# A nanobody against a Bacteroidota S23 ribosomal protein

The target is an S23 ribosomal protein from Bacteroidota, or possibly one domain of it. The site is a largely helical surface together with the beginning of the chain.

Target sequence: MQNYKDLIVWQKSHLLILDIYRIARKFPKEEQYILTSQLKRACLSVVLNIVEGCGKYTDADTANFFQTSLGSIQETEYCLLLSKELEYINTEEYTQLEKSTGAIKGMLIALIKRIRDRSN

Starting nanobody: QVQLQESGGGLVQAGGSLRLSCAASGRTFGLAYVGWFRQAPGKEREFVATVNLYTDSIVYADFVKGRFTLSRDNAKNMVYLQMNSLKPEDTAVYYCGAALNPDEDHPAGDYDYWGQGTQVTVSS

Modelled complex:
């Protein structure tokens, strides 16, 4: 098993969640059960799947959970883009969040490839 | 959790070449950096070169000046240091180090796992 706190991708994802929860406080109340909920669920899923993957005993299981996390970071990216297009977050906030999600996505792709290349 | 084993050291004449290998085993997928350090007698361990395993970006110490090349084989969990134009000043024990989460601004920073080292001796 891998201690998830030792992974830089966990660390960056944890900080991303904190930032997303902070900015979501200002979203309109009509979004509470729609966009705000979807954004929070997606970004939380990024971290939870990393954590669960680290607890697995096989590389195949670990890679599958990291793959699910990758899908969740893609969903997070879209929710953030929509939030910017609807003017719930400004361009500066979006640029910082996009940089963060891009880094996490790149790290997940690299981790999945590394694990699956070893299995070959 | 991670074991590192160096090989490829030895005795070589000045101007010659050596290729060091570092084999990593265990749960290595979480490593962020794998690199080379060296320690000459009576001196502190010093940074030589490292690779960021997420970006494939490589950093060399200034003294390398293009003489050493770091490369890797991900499928075999191997990192290599090709050392050319060797000088007597390169004589040291060379260590492979690996880091899970080093300071990104200091890729030569603290590393979590170390091999036992391989001796490189460059004669005049």
């Amino acid at each position: 098993m891998q201690n998830y706190k030792d992974l830089i991708v966990w660390q960056k994802s944890h900080l991303l969640i904190l930032d997303i929860y902070r900015i979501a406080r200002k979203f309109p109340k009509e979004e509470q059960y729609i966009l705000t909920s979807q954004l929070k669920r997606a970004c939380l899923s990024v971290v939870l799947n990393i954590v669960e993957g680290c607890g697995k005993y096989t590389d195949a299981d670990t890679a599958n959970f990291f793959q699910t996390s990758l899908g969740s970071i893609q969903e997070t990216e879209y929710c953030l883009l929509l939030s910017k297009e609807l003017e719930y977050i400004n361009t500066e906030e979006y640029t910082q969040l996009e940089k963060s999600t891009g880094a996490i996505k790149g790290m997940l792709i690299a981790l999945i490839k590394r694990i699956r290349d070893r299995s070959n | 959790q991670v074991q590192l084993q160096e090989s490829g050291g030895g005795l070589v004449q000045a101007g010659g070449s050596l290729r060091l290998s570092c084999a990593a085993s265990g749960r290595t997928f979480g490593l962020a950096y794998v690199g080379w350090f060296r320690q000459a007698p009576g001196k502190e361990r010093e940074f030589v070169a490292t690779v960021n395993l997420y970006t494939d970006s490589i950093v060399y110490a200034d003294f390398v000046k293009g003489r050493f090349t770091l490369s890797r084989d991900n499928a075999k969990n191997m990192v290599y240091l090709q050392m050319n134009s060797l000088k007597p000043e390169d004589t040291a024990v060379y260590y492979c180090g690996a880091a899970l989460n080093p300071d990104e601004d200091h890729p030569a920073g603290d590393y979590d796992y170390w091999g036992q080292g391989t001796q490189v001796t460059v004669s005049s």

All structures and changes in binding here are computed, and none is confirmed by measurement. Numbering runs sequentially along each chain, not by an antibody scheme. Each mutant is made from the baseline, the best design so far, and compared with it.

## CDR3 and the CDR1 contact patch

Binder A108, in CDR3, has no steady contact with the target. What is the call on A108→S: keep, cut or indifferent?

Prediction: Indifferent; computed binding is about flat, and the baseline stays. Serine makes no steady contact either, so its hydroxyl probably has nothing to engage.

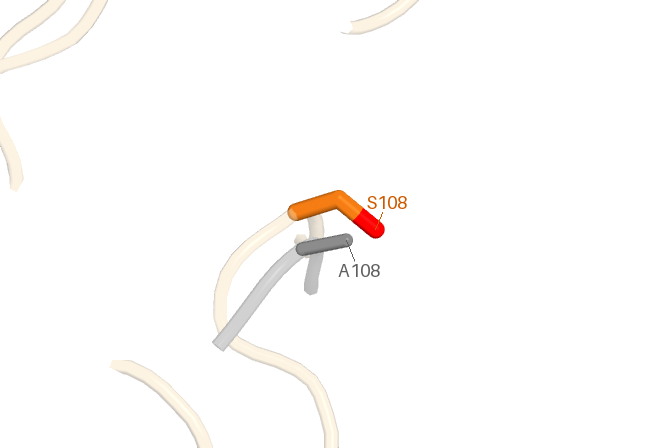
A108→S, with no target residue near enough to draw; close-ups show the old side chain in gray, the new one in orange and target residues in blue. Each close-up shows one of several predicted models, with close polar atoms joined by dashes; the text goes by what most predictions agree on, which may be fewer bonds.

Binder F29, in CDR1, rests against target Q2, T62, F66 and I115, and its backbone hydrogen-bonds to target R114. True or false: F29→R weakens binding?

Prediction: True, modelled binding is weaker, and F29 stays. No reliable placement emerges for the mutant. A positive charge probably suits neither the nonpolar patch nor the target arginines nearby.

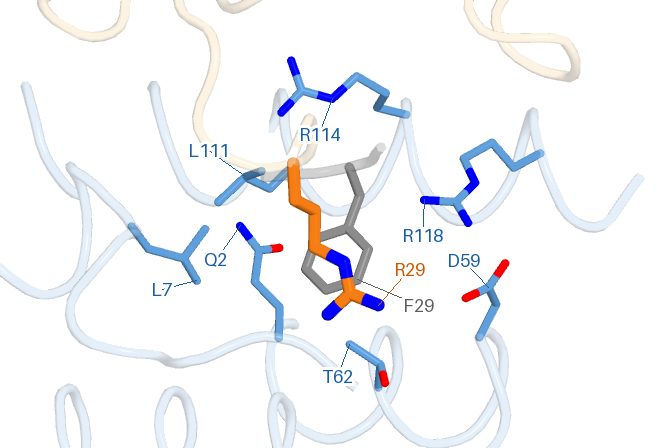
F29→R with target Q2, L7, D59, T62, L111, R114 and R118.

In binder CDR3, L100 lies against target D6, while N101 only grazes target D6, I8 and Q11. Does L100→Y + N101→Q leave binding intact?

Prediction: Yes, it is expected to be essentially untouched, so the baseline stays. Y100 contacts target Q2 and D6, hydrogen-bonding to Q2. Q101 lies along target D6, L7 and I8 and hydrogen-bonds to Q11 and the backbone of K5, D6 and L7. These contacts bring no clear gain, perhaps because exposed polar groups already bond well with water.

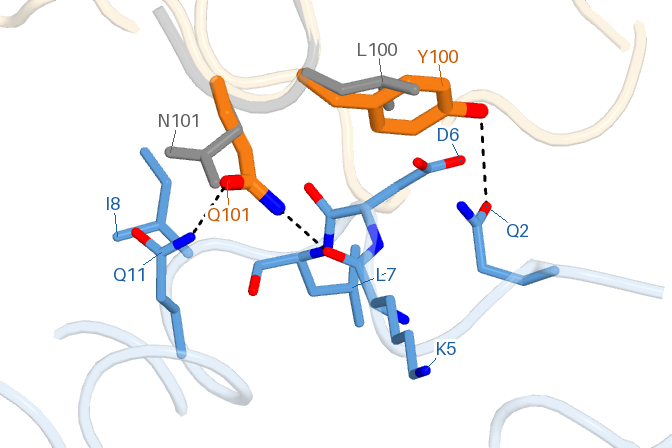
L100→Y + N101→Q with target Q2, K5, D6, L7, I8 and Q11.

## CDR2 and CDR1 along the helices

Binder Y54, in CDR2, sits on target I8, M107 and L111. If only variants that improve binding are worth making, does Y54→W qualify?

Prediction: It doesn't; computed binding goes down, and Y54 stays. The binding geometry becomes uncertain. The surface is nonpolar, but tryptophan may be too broad for it.

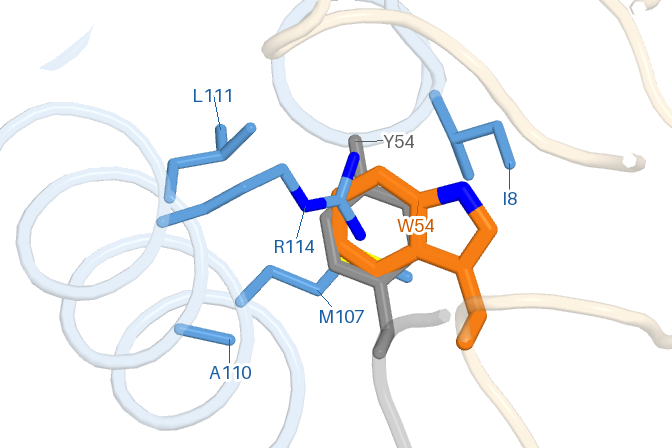
Y54→W with target I8, M107, A110, L111 and R114.

Binder L31, in CDR1, hydrogen-bonds to target R114 through its backbone. Would L31→P disrupt binding?

Prediction: Yes, modelled binding suffers, and L31 stays. The mutant finds no convincing fit. Proline restricts the backbone and may turn it away from the arginine.

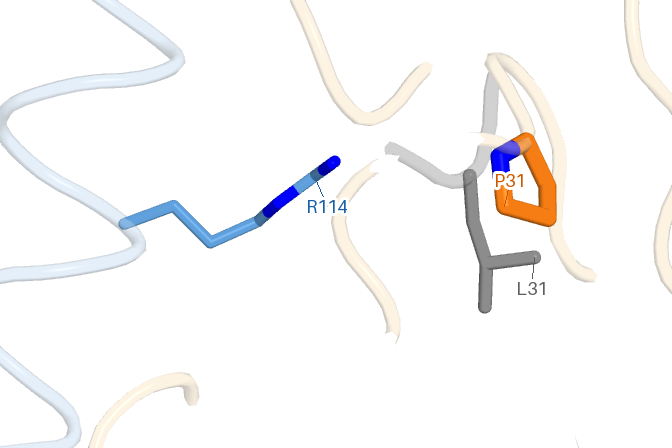
L31→P with target R114.

Binder R27, in CDR1, forms a salt bridge with target D59 and hydrogen-bonds to target T62 and the K56 backbone. Binder G30 brushes target Q2, L7 and R114. Keep, cut or indifferent on R27→Y + G30→Y?

Prediction: Cut; binding is expected to worsen, with no dependable model of the complex. Losing the arginine's charge is a plausible cause, but this mutant cannot separate the two replacements.

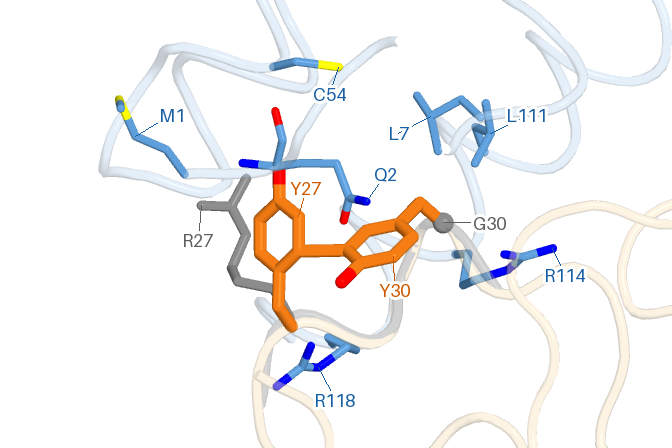
R27→Y + G30→Y, laid onto the baseline's pose, with target M1, Q2, L7, C54, L111, R114 and R118.

## CDR3 at the target's N-terminal segment

Binder N101 makes only glancing contact with target D6, I8 and Q11. True or false: N101→P makes a weaker binder?

Prediction: True, computed binding weakens, and the replacement is dropped. Its placement is unresolved. Proline removes the side-chain amide and constrains the loop, and either could matter.

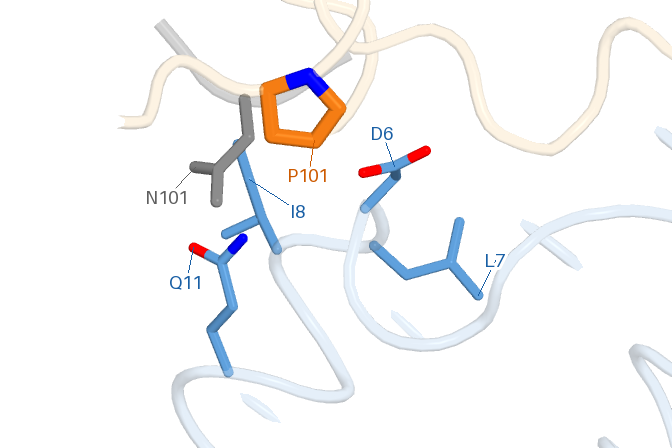
N101→P with target D6, L7, I8 and Q11.

Does N101→E, at the same light contact with target D6, I8 and Q11, leave binding intact?

Prediction: No, it impairs modelled binding, and N101 stays. No trustworthy arrangement appears. Similarly sized glutamine is tolerated alongside Y100, which suggests that the trouble is negative charge near target D6.

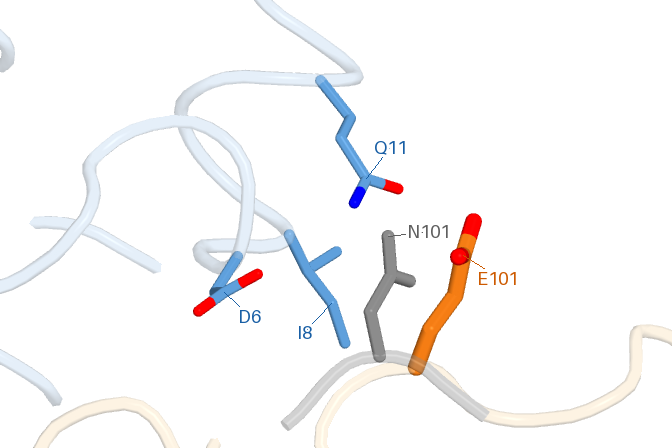
N101→E with target D6, I8 and Q11.

## Around target R114

Binder L53, in CDR2, offers a backbone hydrogen bond to target R114. On a budget that covers only improvements, does L53→R qualify?

Prediction: It doesn't; expected binding falls, and L53 stays. The mutant cannot be placed with confidence. Although the bond uses the backbone, a positive side chain here may repel the target arginine.

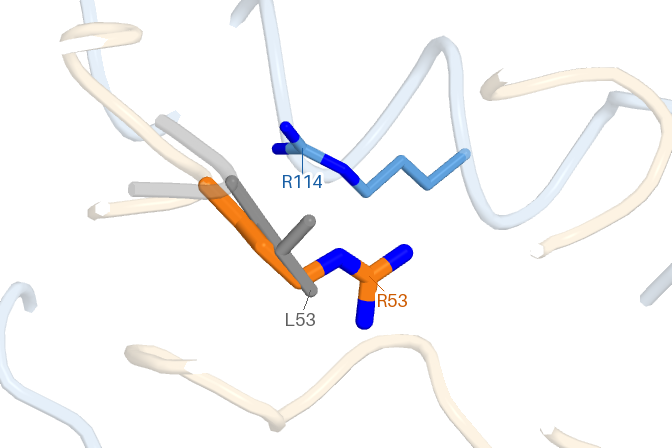
L53→R with target R114.

Binder F29 still contacts target Q2, T62, F66 and I115, with its backbone bonded to R114. Would F29→H disrupt binding?

Prediction: Yes, computed binding is impaired, so the baseline is unchanged. The fit is left in doubt. Histidine's ring is smaller and more polar, and probably covers this patch poorly.

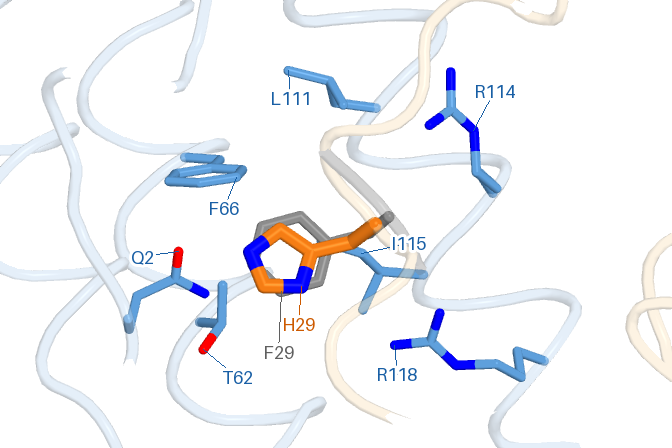
F29→H with target Q2, T62, F66, L111, R114, I115 and R118.

Starting again from F29 and those same contacts, what is the call on F29→W: keep, cut or indifferent?

Prediction: Keep; modelled binding improves, and this becomes the baseline. W29 retains target T62, F66, I115 and the backbone bond to R114, and trades Q2 for L7 and L111. The larger ring probably buries more nonpolar surface. Binder Y54 also gains target A110 and R114, while framework residue N74 loses R114.

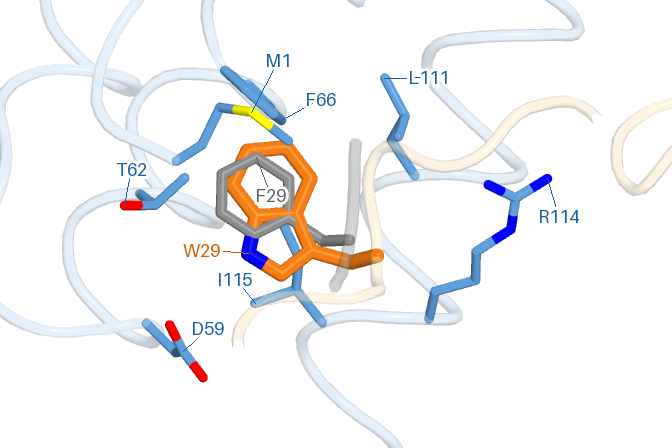
F29→W with target M1, D59, T62, F66, L111, R114 and I115.

Binder G30 now skims target L7, L111 and R114. True or false: G30→Y weakens binding?

Prediction: False, it is expected to strengthen binding, and Y30 joins W29 in the baseline. The ring settles against target Q2 and D6, probably filling space that glycine leaves empty. Binder N77 gains target R118, while binder R27 loses target M1, binder Y54 loses target A110, and binder L53 loses its bond to target R114. The result points to R27→Y as the problem in the earlier pair, though that mutant also lacked W29.

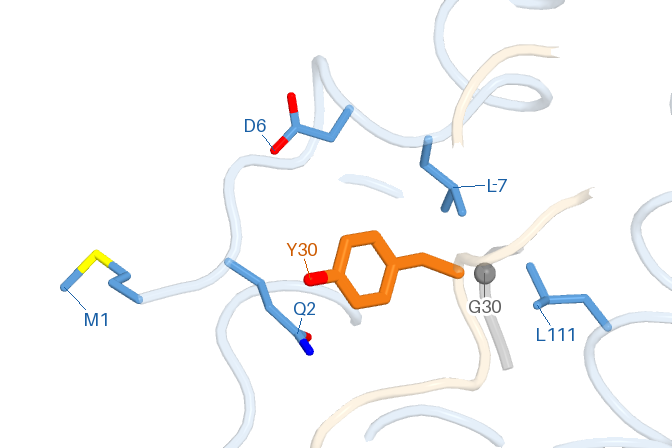
G30→Y with target M1, Q2, D6, L7 and L111.

## Where CDR1 and CDR3 meet the target

Binder W29 now covers target L7, C54, T62, F66, L111 and I115 and keeps its backbone bond to R114. Binder A108 has no lasting target contact. Does W29→Y + A108→S leave binding intact?

Prediction: No, computed binding is far worse, and both replacements are dropped. The complex has no well-defined geometry. A108→S alone makes little difference in the starting design, so suspicion falls on the loss of tryptophan in this setting, but neither change is isolated here.

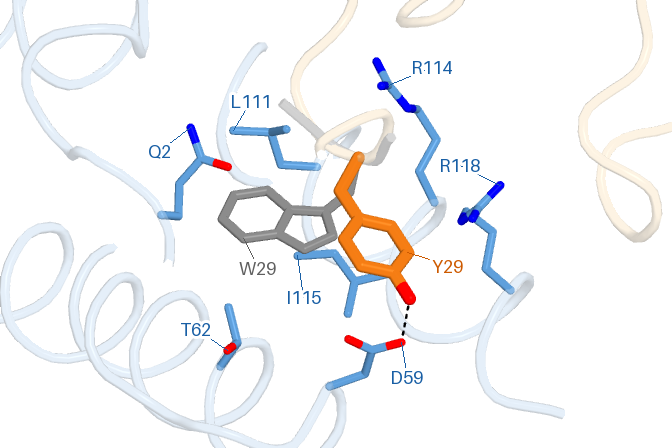
W29→Y with target Q2, D59, T62, L111, R114, I115 and R118.

In this baseline, binder N101 hydrogen-bonds to target Q11. If only a gain will do, does N101→Y qualify?

Prediction: It doesn't; modelled binding drops sharply, and N101 stays. No credible docked position emerges. A bulky ring may crowd the target's N-terminal segment while giving up the amide's bond.

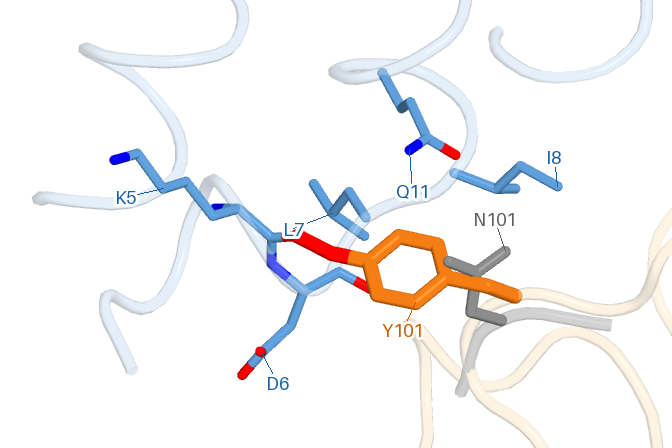
N101→Y with target K5, D6, L7, I8 and Q11.

Binder W29 still spans target L7, C54, T62, F66, L111 and I115, its backbone bonded to R114. Binder Y33, also in CDR1, makes no steady target contact. Would W29→Y + Y33→A disrupt binding?

Prediction: No, it enhances computed binding and becomes the baseline. The nanobody shifts on the target. Y29 hydrogen-bonds to target D59, lies against D59, R114, I115 and R118, and keeps the backbone bond to R114. Binder Y30 takes over target F66 and L111, binder R27 bonds to the target M1 backbone, and binder N77 loses target R118.

A33 makes no steady contact, so the contacts alone do not explain why Y29 fares so differently here. Removing the ring at 33 may let CDR1 rearrange, but neither replacement can take the credit alone.

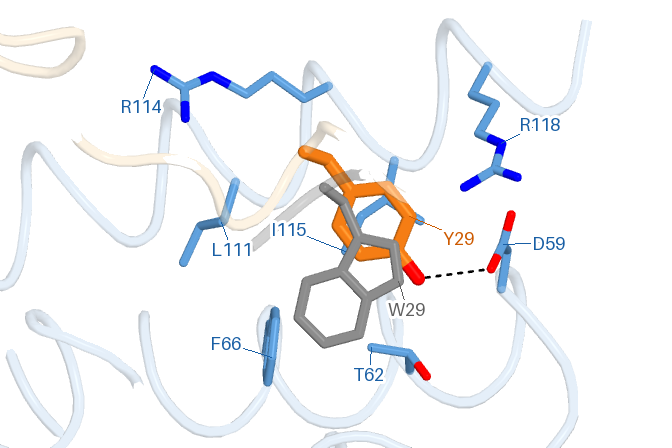
W29→Y with target D59, T62, F66, L111, R114, I115 and R118.

## What the target favors

The best design carries F29→Y (by way of tryptophan), G30→Y and Y33→A. Its predicted binding is far better than at the start, with moderate confidence in the modelled interface.

Best design: QVQLQESGGGLVQAGGSLRLSCAASGRTYYLAAVGWFRQAPGKEREFVATVNLYTDSIVYADFVKGRFTLSRDNAKNMVYLQMNSLKPEDTAVYYCGAALNPDEDHPAGDYDYWGQGTQVTVSS

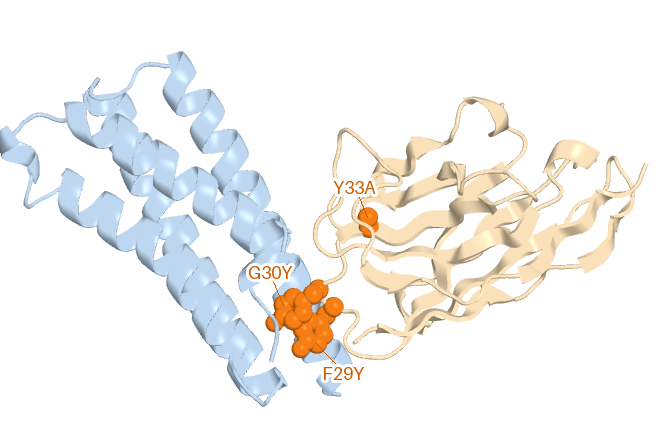
The whole final complex, with the target in pale blue, the binder in pale orange and side chains that differ from the start as orange spheres.

The predictions favor large aromatic side chains in CDR1 over the target's nonpolar patch around L7, F66, L111 and I115. Binder position 30 favors tyrosine over glycine. Position 29 favors tryptophan, or tyrosine when paired with A33, and disfavors arginine and histidine. In CDR2, Y54 suits target I8, M107, A110 and L111 better than tryptophan does.

Target R114 hydrogen-bonds to the binder backbone at 29, 31 and 53, and the predictions argue against proline at 31 and arginine at 53. Binder R27, which ends up bonded to target M1 and Q2, appears worth keeping, though it is never replaced alone.

In CDR3, L100 lies on target D6 and L7 and pairs its backbone with I8. Binder position 101, beside target Q11, favors a neutral amide; proline, glutamate and tyrosine are the side chains to avoid there.